# Fitting a nanobody to an acidic face of ParE

The surface this nanobody covers is mostly helical and rich in glutamate, with a hydrophobic patch beside the acidic side chains. It belongs to the plasmid stabilization system protein ParE from Flavobacterium.

Target sequence: MYNLHFIKEALLDIEETVLWYEEQRSGLSYDFELCLEAGLNKISRNPSSFQKRYKSVKILFISRFPYGIHYIINDEKISIIGVFHTSRSPRNWEFRLNSPL

Starting nanobody: QVQLVETGGGLVQPGGSLRLSCTASGFRMIIGIMNWVRQAPGKGLEWLSGIDGIGGTTYYADSVKGRFTISRDNAKNTLYLQMNSLQPDDTAVYFCARLLKTRGKVRYNYWGQGTQVTVSS

Structure prediction before any mutation:
């Protein structure tokens, strides 16, 4: 398994989404957290198996929720750059490709 | 139906050790920062230690650095605090809590009920 590295904005994406689902329905944030964790584990085990979707960014779409884990691979380092709703345009997050953690 | 349950408190002599546990249900500990906070009799809350859920980076208050060790078992959804070299001024109720950050602010969104630690001869 590879260690995942998160840019600051990606951590905020996750935590804001968790709080948003918490406000929608009891238990929904937990379900989101479980599905997200499963997706992160898939990336950690097999980071190269998912296709590039935009420039160098790979996306794993998590189960049950309309969100994608956006990540890049540089020199065996996996960097999670965002966790976004599937309707979100690359223009809203592409600037993150130059952000170090 | 979120629940944080602390266990492992009790009476210990000065110089002794205790290991606290905090088991979570209704959320995943890899999200946010899990923390230990204590409240001594008649005093306010004192943050002691935190562990970043995703990165696993650990943080310590100067008052406990070198004596306390925070750790986590993600599979068991359980947070730990190993406390060594305990002294009477470590007597307090010890809480675990999850911290989440949003853009613009930081908040503790879940708290346990606490476990009593008493250090006395």
């Amino acid at each position: 398994m590879y260690n995942l590295h998160f840019i600051k904005e990606a951590l905020l994406d996750i935590e804001e989404t968790v709080l948003w689902y918490e406000e929608q329905r009891s238990g929904l944030s937990y379900d989101f957290e479980l599905c997200l964790e499963a997706g992160l584990n898939k990336i950690s085990r097999n980071p190269s198996s998912f296709q590039k979707r935009y420039k160098s960014v790979k996306i794993l779409f998590i189960s049950r929720f309309p969100y994608g884990i956006h990540y890049i691979i540089n020199d065996e380092k996996i960097s999670i750059i965002g966790v976004f709703h599937t309707s979100r345009s690359p223009r809203n997050w592409e600037f993150r490709l130059n952000s170090p953690l | 139906q979120v629940q944080l349950v602390e266990t492992g408190g009790g009476l210990v002599q000065p110089g002794g050790s205790l290991r606290l546990s905090c088991t979570a249900s209704g959320f995943r500990m890899i999200i946010g920062i899990m923390n230990w906070v204590r409240q001594a009799p008649g005093k306010g809350l004192e943050w002691l230690s935190g562990i970043d859920g995703i990165g696993g980076t650990t943080y310590y208050a100067d008052s406990v650095k070198g004596r306390f060790t925070i750790s986590r078992d993600n599979a068991k959804n359980t947070l730990y605090l190993q406390m060594n070299s305990l002294q009477p001024d470590d007597t307090a109720v010890y809480f675990c809590a999850r911290l989440l950050k949003t853009r613009g602010k930081v908040r503790y969104n879940y708290w346990g009920q606490g476990t009593q630690v008493t250090v006395s001869s």

All structures and binding effects here are computed, not measured. Residues are numbered sequentially along each chain, not by an antibody scheme. Each round mutates the working design, the best nanobody so far, and is compared with it. Mutations carry forward only where stated.

## The CDR1 edge, Arg98 and the hydrophobic patch

Problem 1. What consequence does G26R in CDR1 have for predicted binding?

Solution. Essentially none. Both glycine and arginine only graze target Tyr30, and the added charge finds no partner.

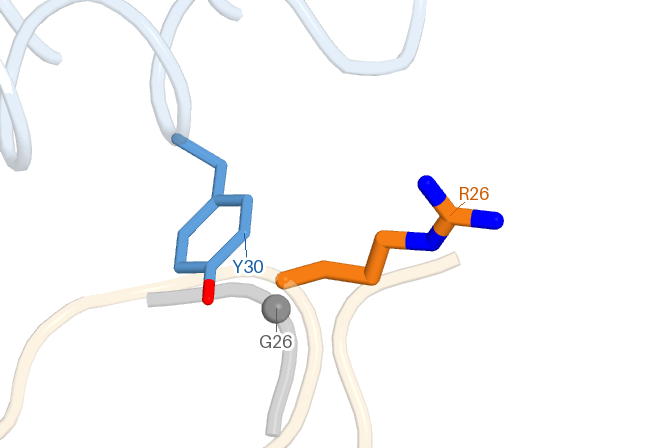
G26R beside target Tyr30, with the old side chain gray, the new one orange and target residues blue. Dashes in these pictures mark polar contacts in a single prediction; the description keeps to bonds found in a majority of the models.

Problem 2. Is predicted binding lower or higher after R98V in CDR3?

Solution. Much lower. Binder Arg98 forms a salt bridge with target Glu33, which a short, neutral valine cannot make. The variant has no reliable modelled placement.

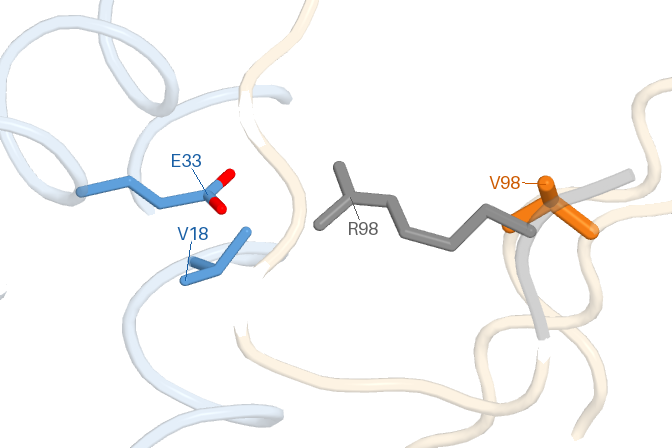
R98V with target Val18 and Glu33.

Problem 3. Is I54L in CDR2 expected to enhance or reduce affinity?

Solution. It is expected to enhance it greatly, and it enters the working design. Isoleucine rests against target Phe6 and Leu11, while leucine also reaches Ile14. Branching farther from the backbone may let it fit this hydrophobic patch better.

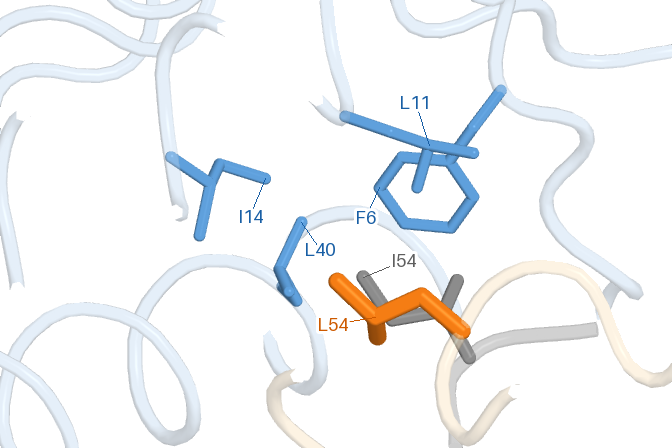
I54L with target Phe6, Leu11, Ile14 and Leu40.

Problem 4. What does L54V do to predicted binding?

Solution. Binding becomes far weaker. Valine touches target Leu4 and Phe6 but loses Leu11 and Ile14. Like isoleucine, it branches next to the backbone, which suggests that shape matters here as well as hydrophobicity.

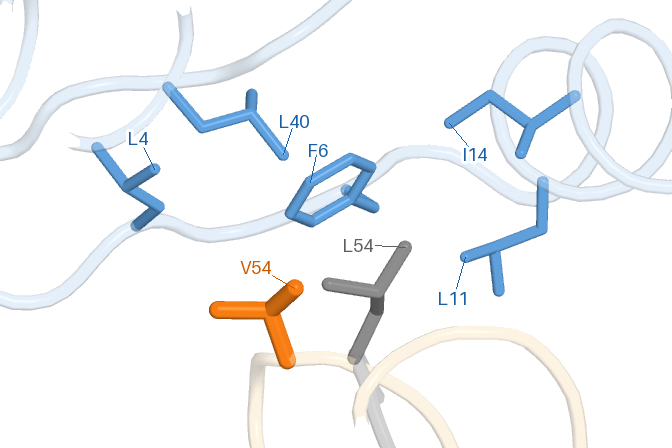
L54V with target Leu4, Phe6, Leu11 and Ile14.

Problem 5. Is modelled binding lower or higher after R98K?

Solution. Much lower, and no dependable complex emerges. Lysine keeps the positive charge, so the bridge to target Glu33 may need arginine's reach or its broad, hydrogen-bonding guanidinium group.

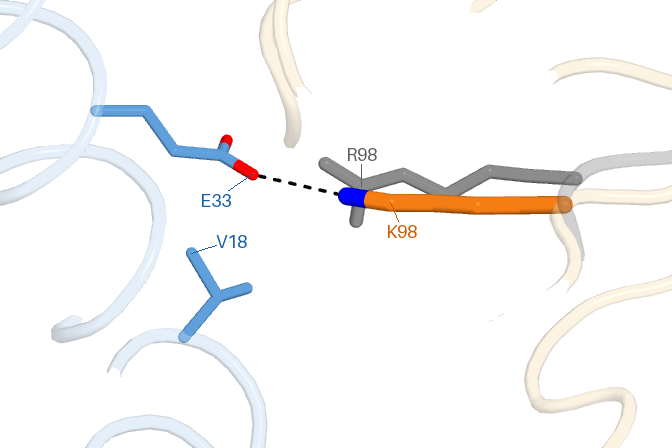
R98K with target Val18 and Glu33.

Problem 6. Is I31Y in CDR1 expected to be affinity-enhancing or affinity-reducing?

Solution. Expected to be reducing. Isoleucine lies against target Ile14 and Glu33, whereas tyrosine meets Phe6, Leu11, Ile14 and Leu36. The nanobody shifts, perhaps to accommodate the ring, and its Arg28 loses target Tyr30 and Glu33.

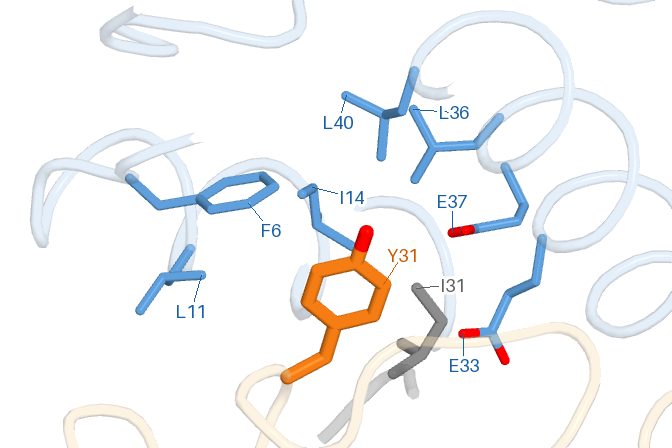
I31Y with target Phe6, Leu11, Ile14, Glu33 and Leu36.

## Around target Glu15 and Glu16

Problem 7. What consequence does F27I+G32H in CDR1 have for predicted binding?

Solution. Binding is about unchanged. Binder position 27 skims target Tyr30 and Glu33 either way. Glycine at 32 only brushes target Glu15, while histidine contacts Val18 and hydrogen-bonds to Glu33. Binder Arg98 trades target Glu33 for Glu15 and Glu22, so gains and losses may cancel.

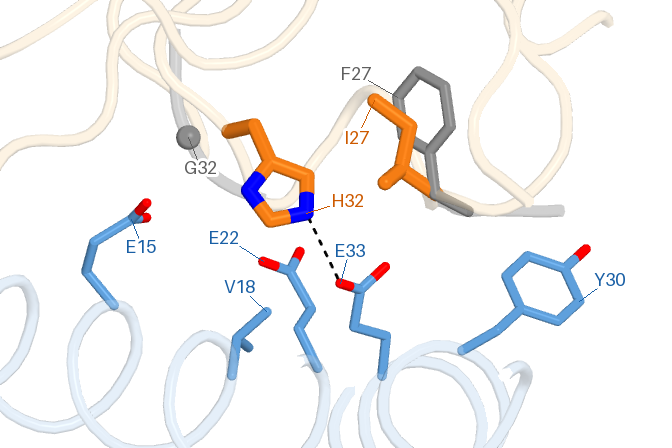
F27I+G32H with target Glu15, Val18, Glu22, Tyr30 and Glu33.

Problem 8. Is predicted binding lower or higher after K101F in CDR3?

Solution. Much lower, with no trustworthy placement. Binder Lys101 hydrogen-bonds to target Glu15 through its backbone, so that contact alone does not explain the loss. Its charge may suit the acidic surroundings.

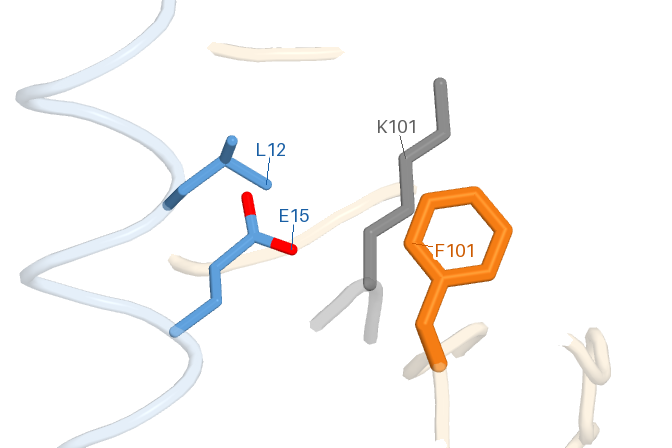
K101F laid onto the earlier design's pose, with target Leu12 and Glu15.

Problem 9. Is L99W+R103L in CDR3 expected to enhance or reduce affinity?

Solution. Expected to reduce it sharply, leaving the pose uncertain. Binder Leu99 hardly meets target Glu15, but binder Arg103 forms salt bridges with target Asp13 and Glu16 and hydrogen-bonds to the Glu9 backbone. Leucine's side chain can do neither, though the tryptophan may also contribute.

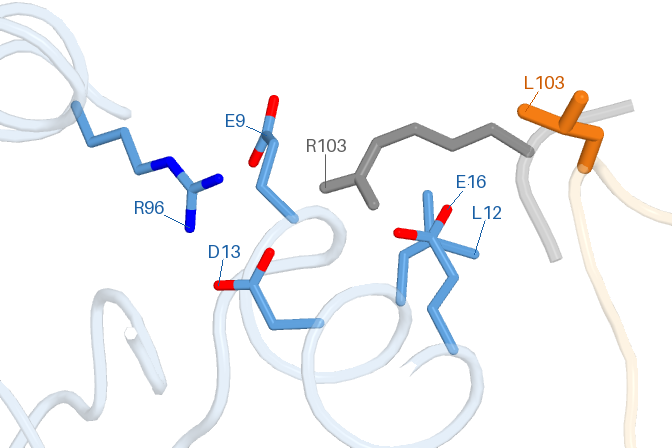
R103L with target Glu9, Leu12, Asp13 and Glu16.

Problem 10. How does L99F affect modelled binding?

Solution. Binding becomes weaker. Leucine's faint touch on target Glu15 gives way to no lasting contact, too small a change to explain the result.

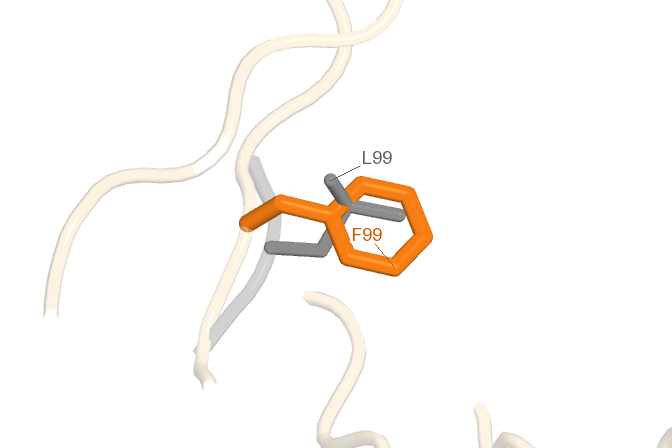
L99F, with no target residue close enough to draw.

Problem 11. Is predicted binding lower or higher after G32T?

Solution. Much lower, and the nanobody cannot be placed reliably. Threonine's branch may crowd the spot where glycine sits near target Glu15.

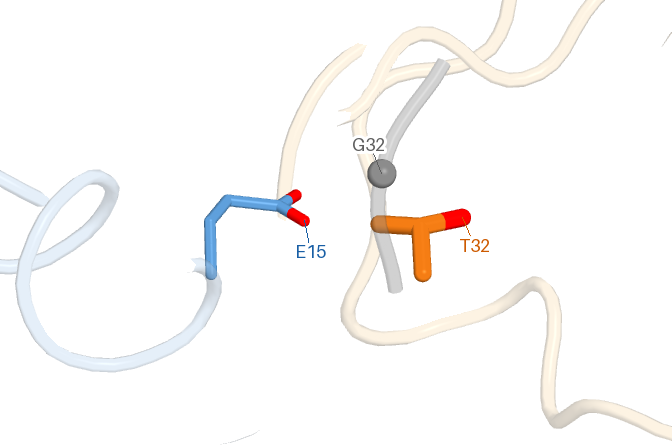
G32T with target Glu15.

Problem 12. Is G32F expected to enhance or reduce affinity?

Solution. Expected to reduce it greatly. Phenylalanine reaches target Ile14, but the nanobody moves and its Arg28 leaves target Tyr30 and Glu33. Histidine is tolerated here alongside F27I, so shape and polarity probably matter beyond size.

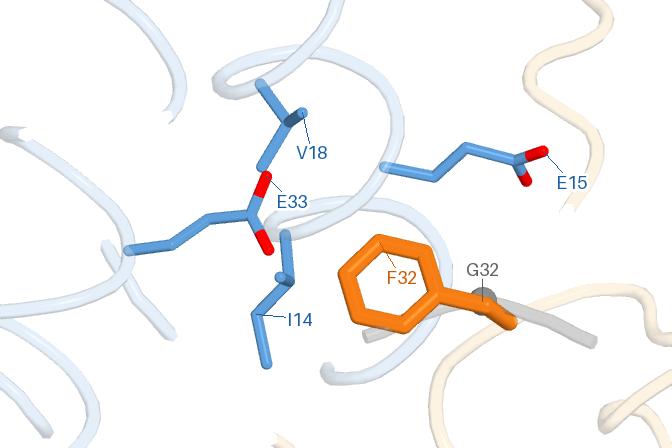
G32F with target Ile14, Glu15, Val18 and Glu33.

Problem 13. What consequence does L54I+R103H have for predicted binding?

Solution. Binding becomes far weaker, with no convincing pose. The pair restores the less favored isoleucine at the hydrophobic patch and removes the arginine that bridges target Asp13 and Glu16. Both may contribute.

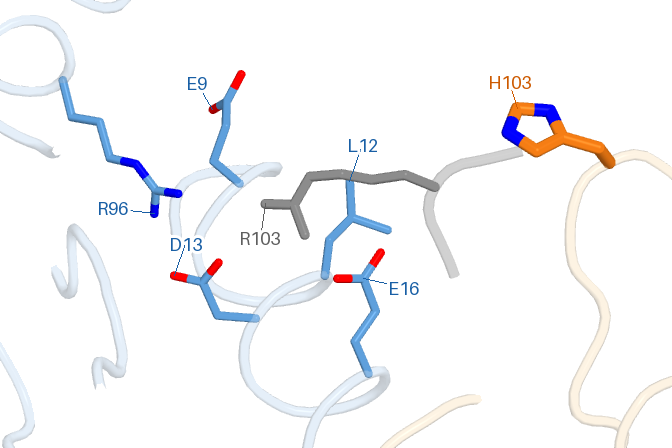
R103H laid onto the earlier design's pose, with target Glu9, Asp13 and Glu16.

## CDR2 and the charged contacts across the site

Problem 14. Is predicted binding lower or higher after G55T+K105E?

Solution. Higher, and both mutations join the working design. In CDR2, glycine scarcely reaches target Leu11, whereas threonine settles against Phe6 and Leu11, although binder Leu54 loses target Ile14. Position 105 in CDR3 has no stable contact before or after. The new packing is a plausible cause, but neither mutation is tested alone.

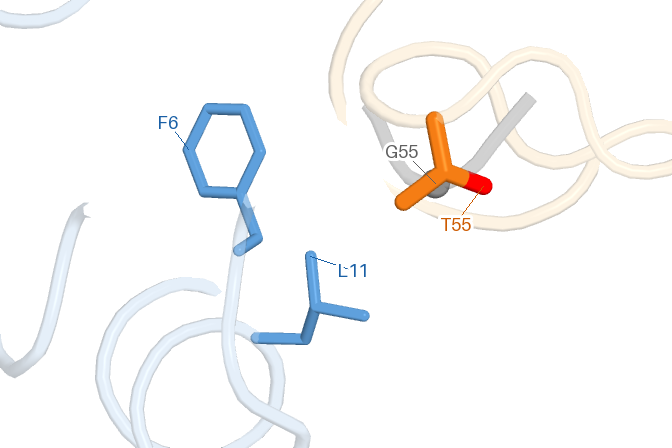
G55T with target Phe6 and Leu11.

Problem 15. Is R28G+R107Y expected to enhance or reduce affinity?

Solution. Expected to reduce it greatly. Arg28 in CDR1 lies along target Tyr30, Glu33 and Leu34 and pairs with Glu37. Arg107 in CDR3 rests on target Leu19 and pairs with Glu23. Their replacements keep little or no contact and the nanobody shifts, plausibly because both salt bridges and packing are lost.

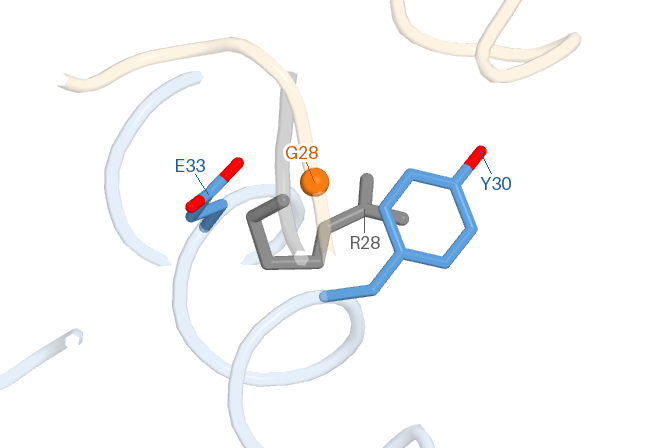
R28G with target Tyr30 and Glu33, the old binder laid onto the new pose.

Problem 16. What does R98Y+R103K do to modelled binding?

Solution. Binding becomes far weaker, and no reliable arrangement appears. Tyrosine cannot form the salt bridge to target Glu33, and lysine may not reproduce arginine's network with Glu9, Asp13 and Glu16. Their effects cannot be separated.

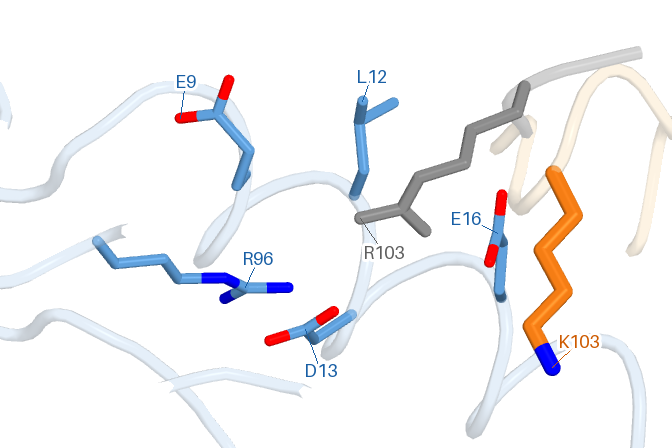
R103K laid onto the earlier design's pose, with target Glu9, Asp13 and Glu16.

Problem 17. Is predicted binding lower or higher after R28Q+Y110H?

Solution. Lower. Glutamine preserves arginine's packing but turns the salt bridge with target Glu37 into a hydrogen bond. In CDR3, histidine keeps tyrosine's hydrogen bond to target Glu22 but loses its packing. Either change could be responsible.

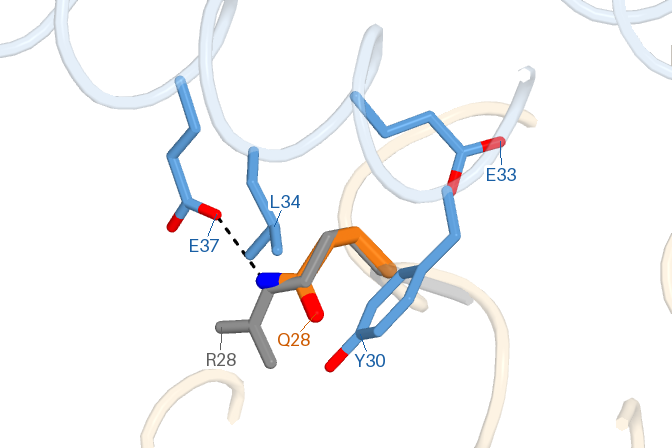
R28Q with target Tyr30, Glu33, Leu34 and Glu37.

Problem 18. Is R103H alone expected to enhance or reduce affinity?

Solution. Expected to reduce it sharply. Histidine still touches and hydrogen-bonds to target Glu16, but the salt bridges and the contacts with Glu9 and Leu12 disappear. A shorter, mostly neutral side chain seems unable to span this acidic cluster.

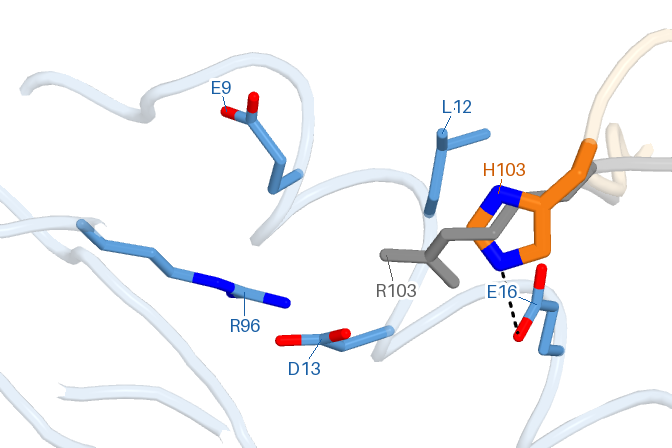
R103H with target Glu9, Leu12, Asp13 and Glu16.

Problem 19. What consequence does D52Q in CDR2 have for predicted binding?

Solution. Binding becomes stronger, and the mutation is kept. Aspartate puts a negative charge near target Glu15. Neutral glutamine hydrogen-bonds to that glutamate and leans on Leu11, probably replacing repulsion with attraction.

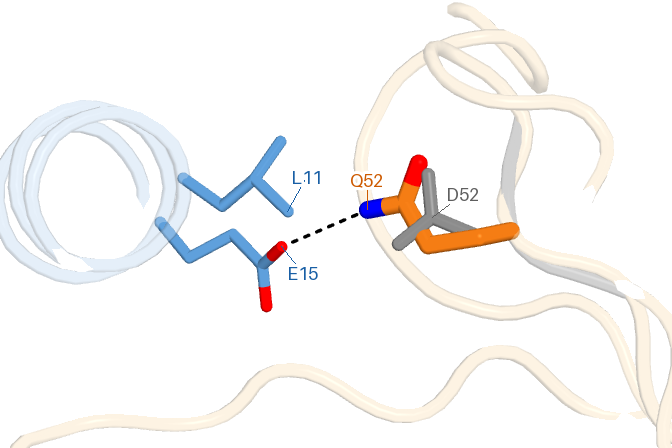
D52Q with target Leu11 and Glu15.

## The whole interface

The best design carries D52Q+I54L+G55T+K105E. It is predicted to bind far better than the starting nanobody, with a confidently modelled interface.

Final sequence: QVQLVETGGGLVQPGGSLRLSCTASGFRMIIGIMNWVRQAPGKGLEWLSGIQGLTGTTYYADSVKGRFTISRDNAKNTLYLQMNSLQPDDTAVYFCARLLKTRGEVRYNYWGQGTQVTVSS

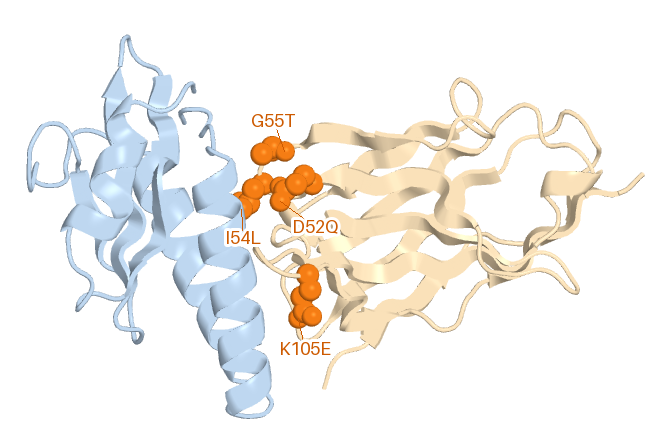
The final complex, with the target pale blue, the binder pale orange and side chains that differ from the start as orange spheres.

The predictions favor arginines facing this target's acids, most clearly binder Arg98 against target Glu33 and binder Arg103 against target Asp13 and Glu16. Paired mutations suggest, less firmly, keeping binder Arg28, Arg107 and Tyr110 opposite target Glu37, Glu23 and Glu22, respectively. Around the hydrophobic patch, the favored binder residues are Ile31, Leu54 and a neutral, hydrogen-bonding Gln52, with Thr55 supported only together with Glu105.

On the binder, the predictions argue against aspartate at 52, isoleucine or valine at 54, threonine or phenylalanine at 32, and the aromatic replacements tried at 31, 99 and 101. They also disfavor seemingly mild substitutes for arginine, such as lysine at 98 or histidine at 103.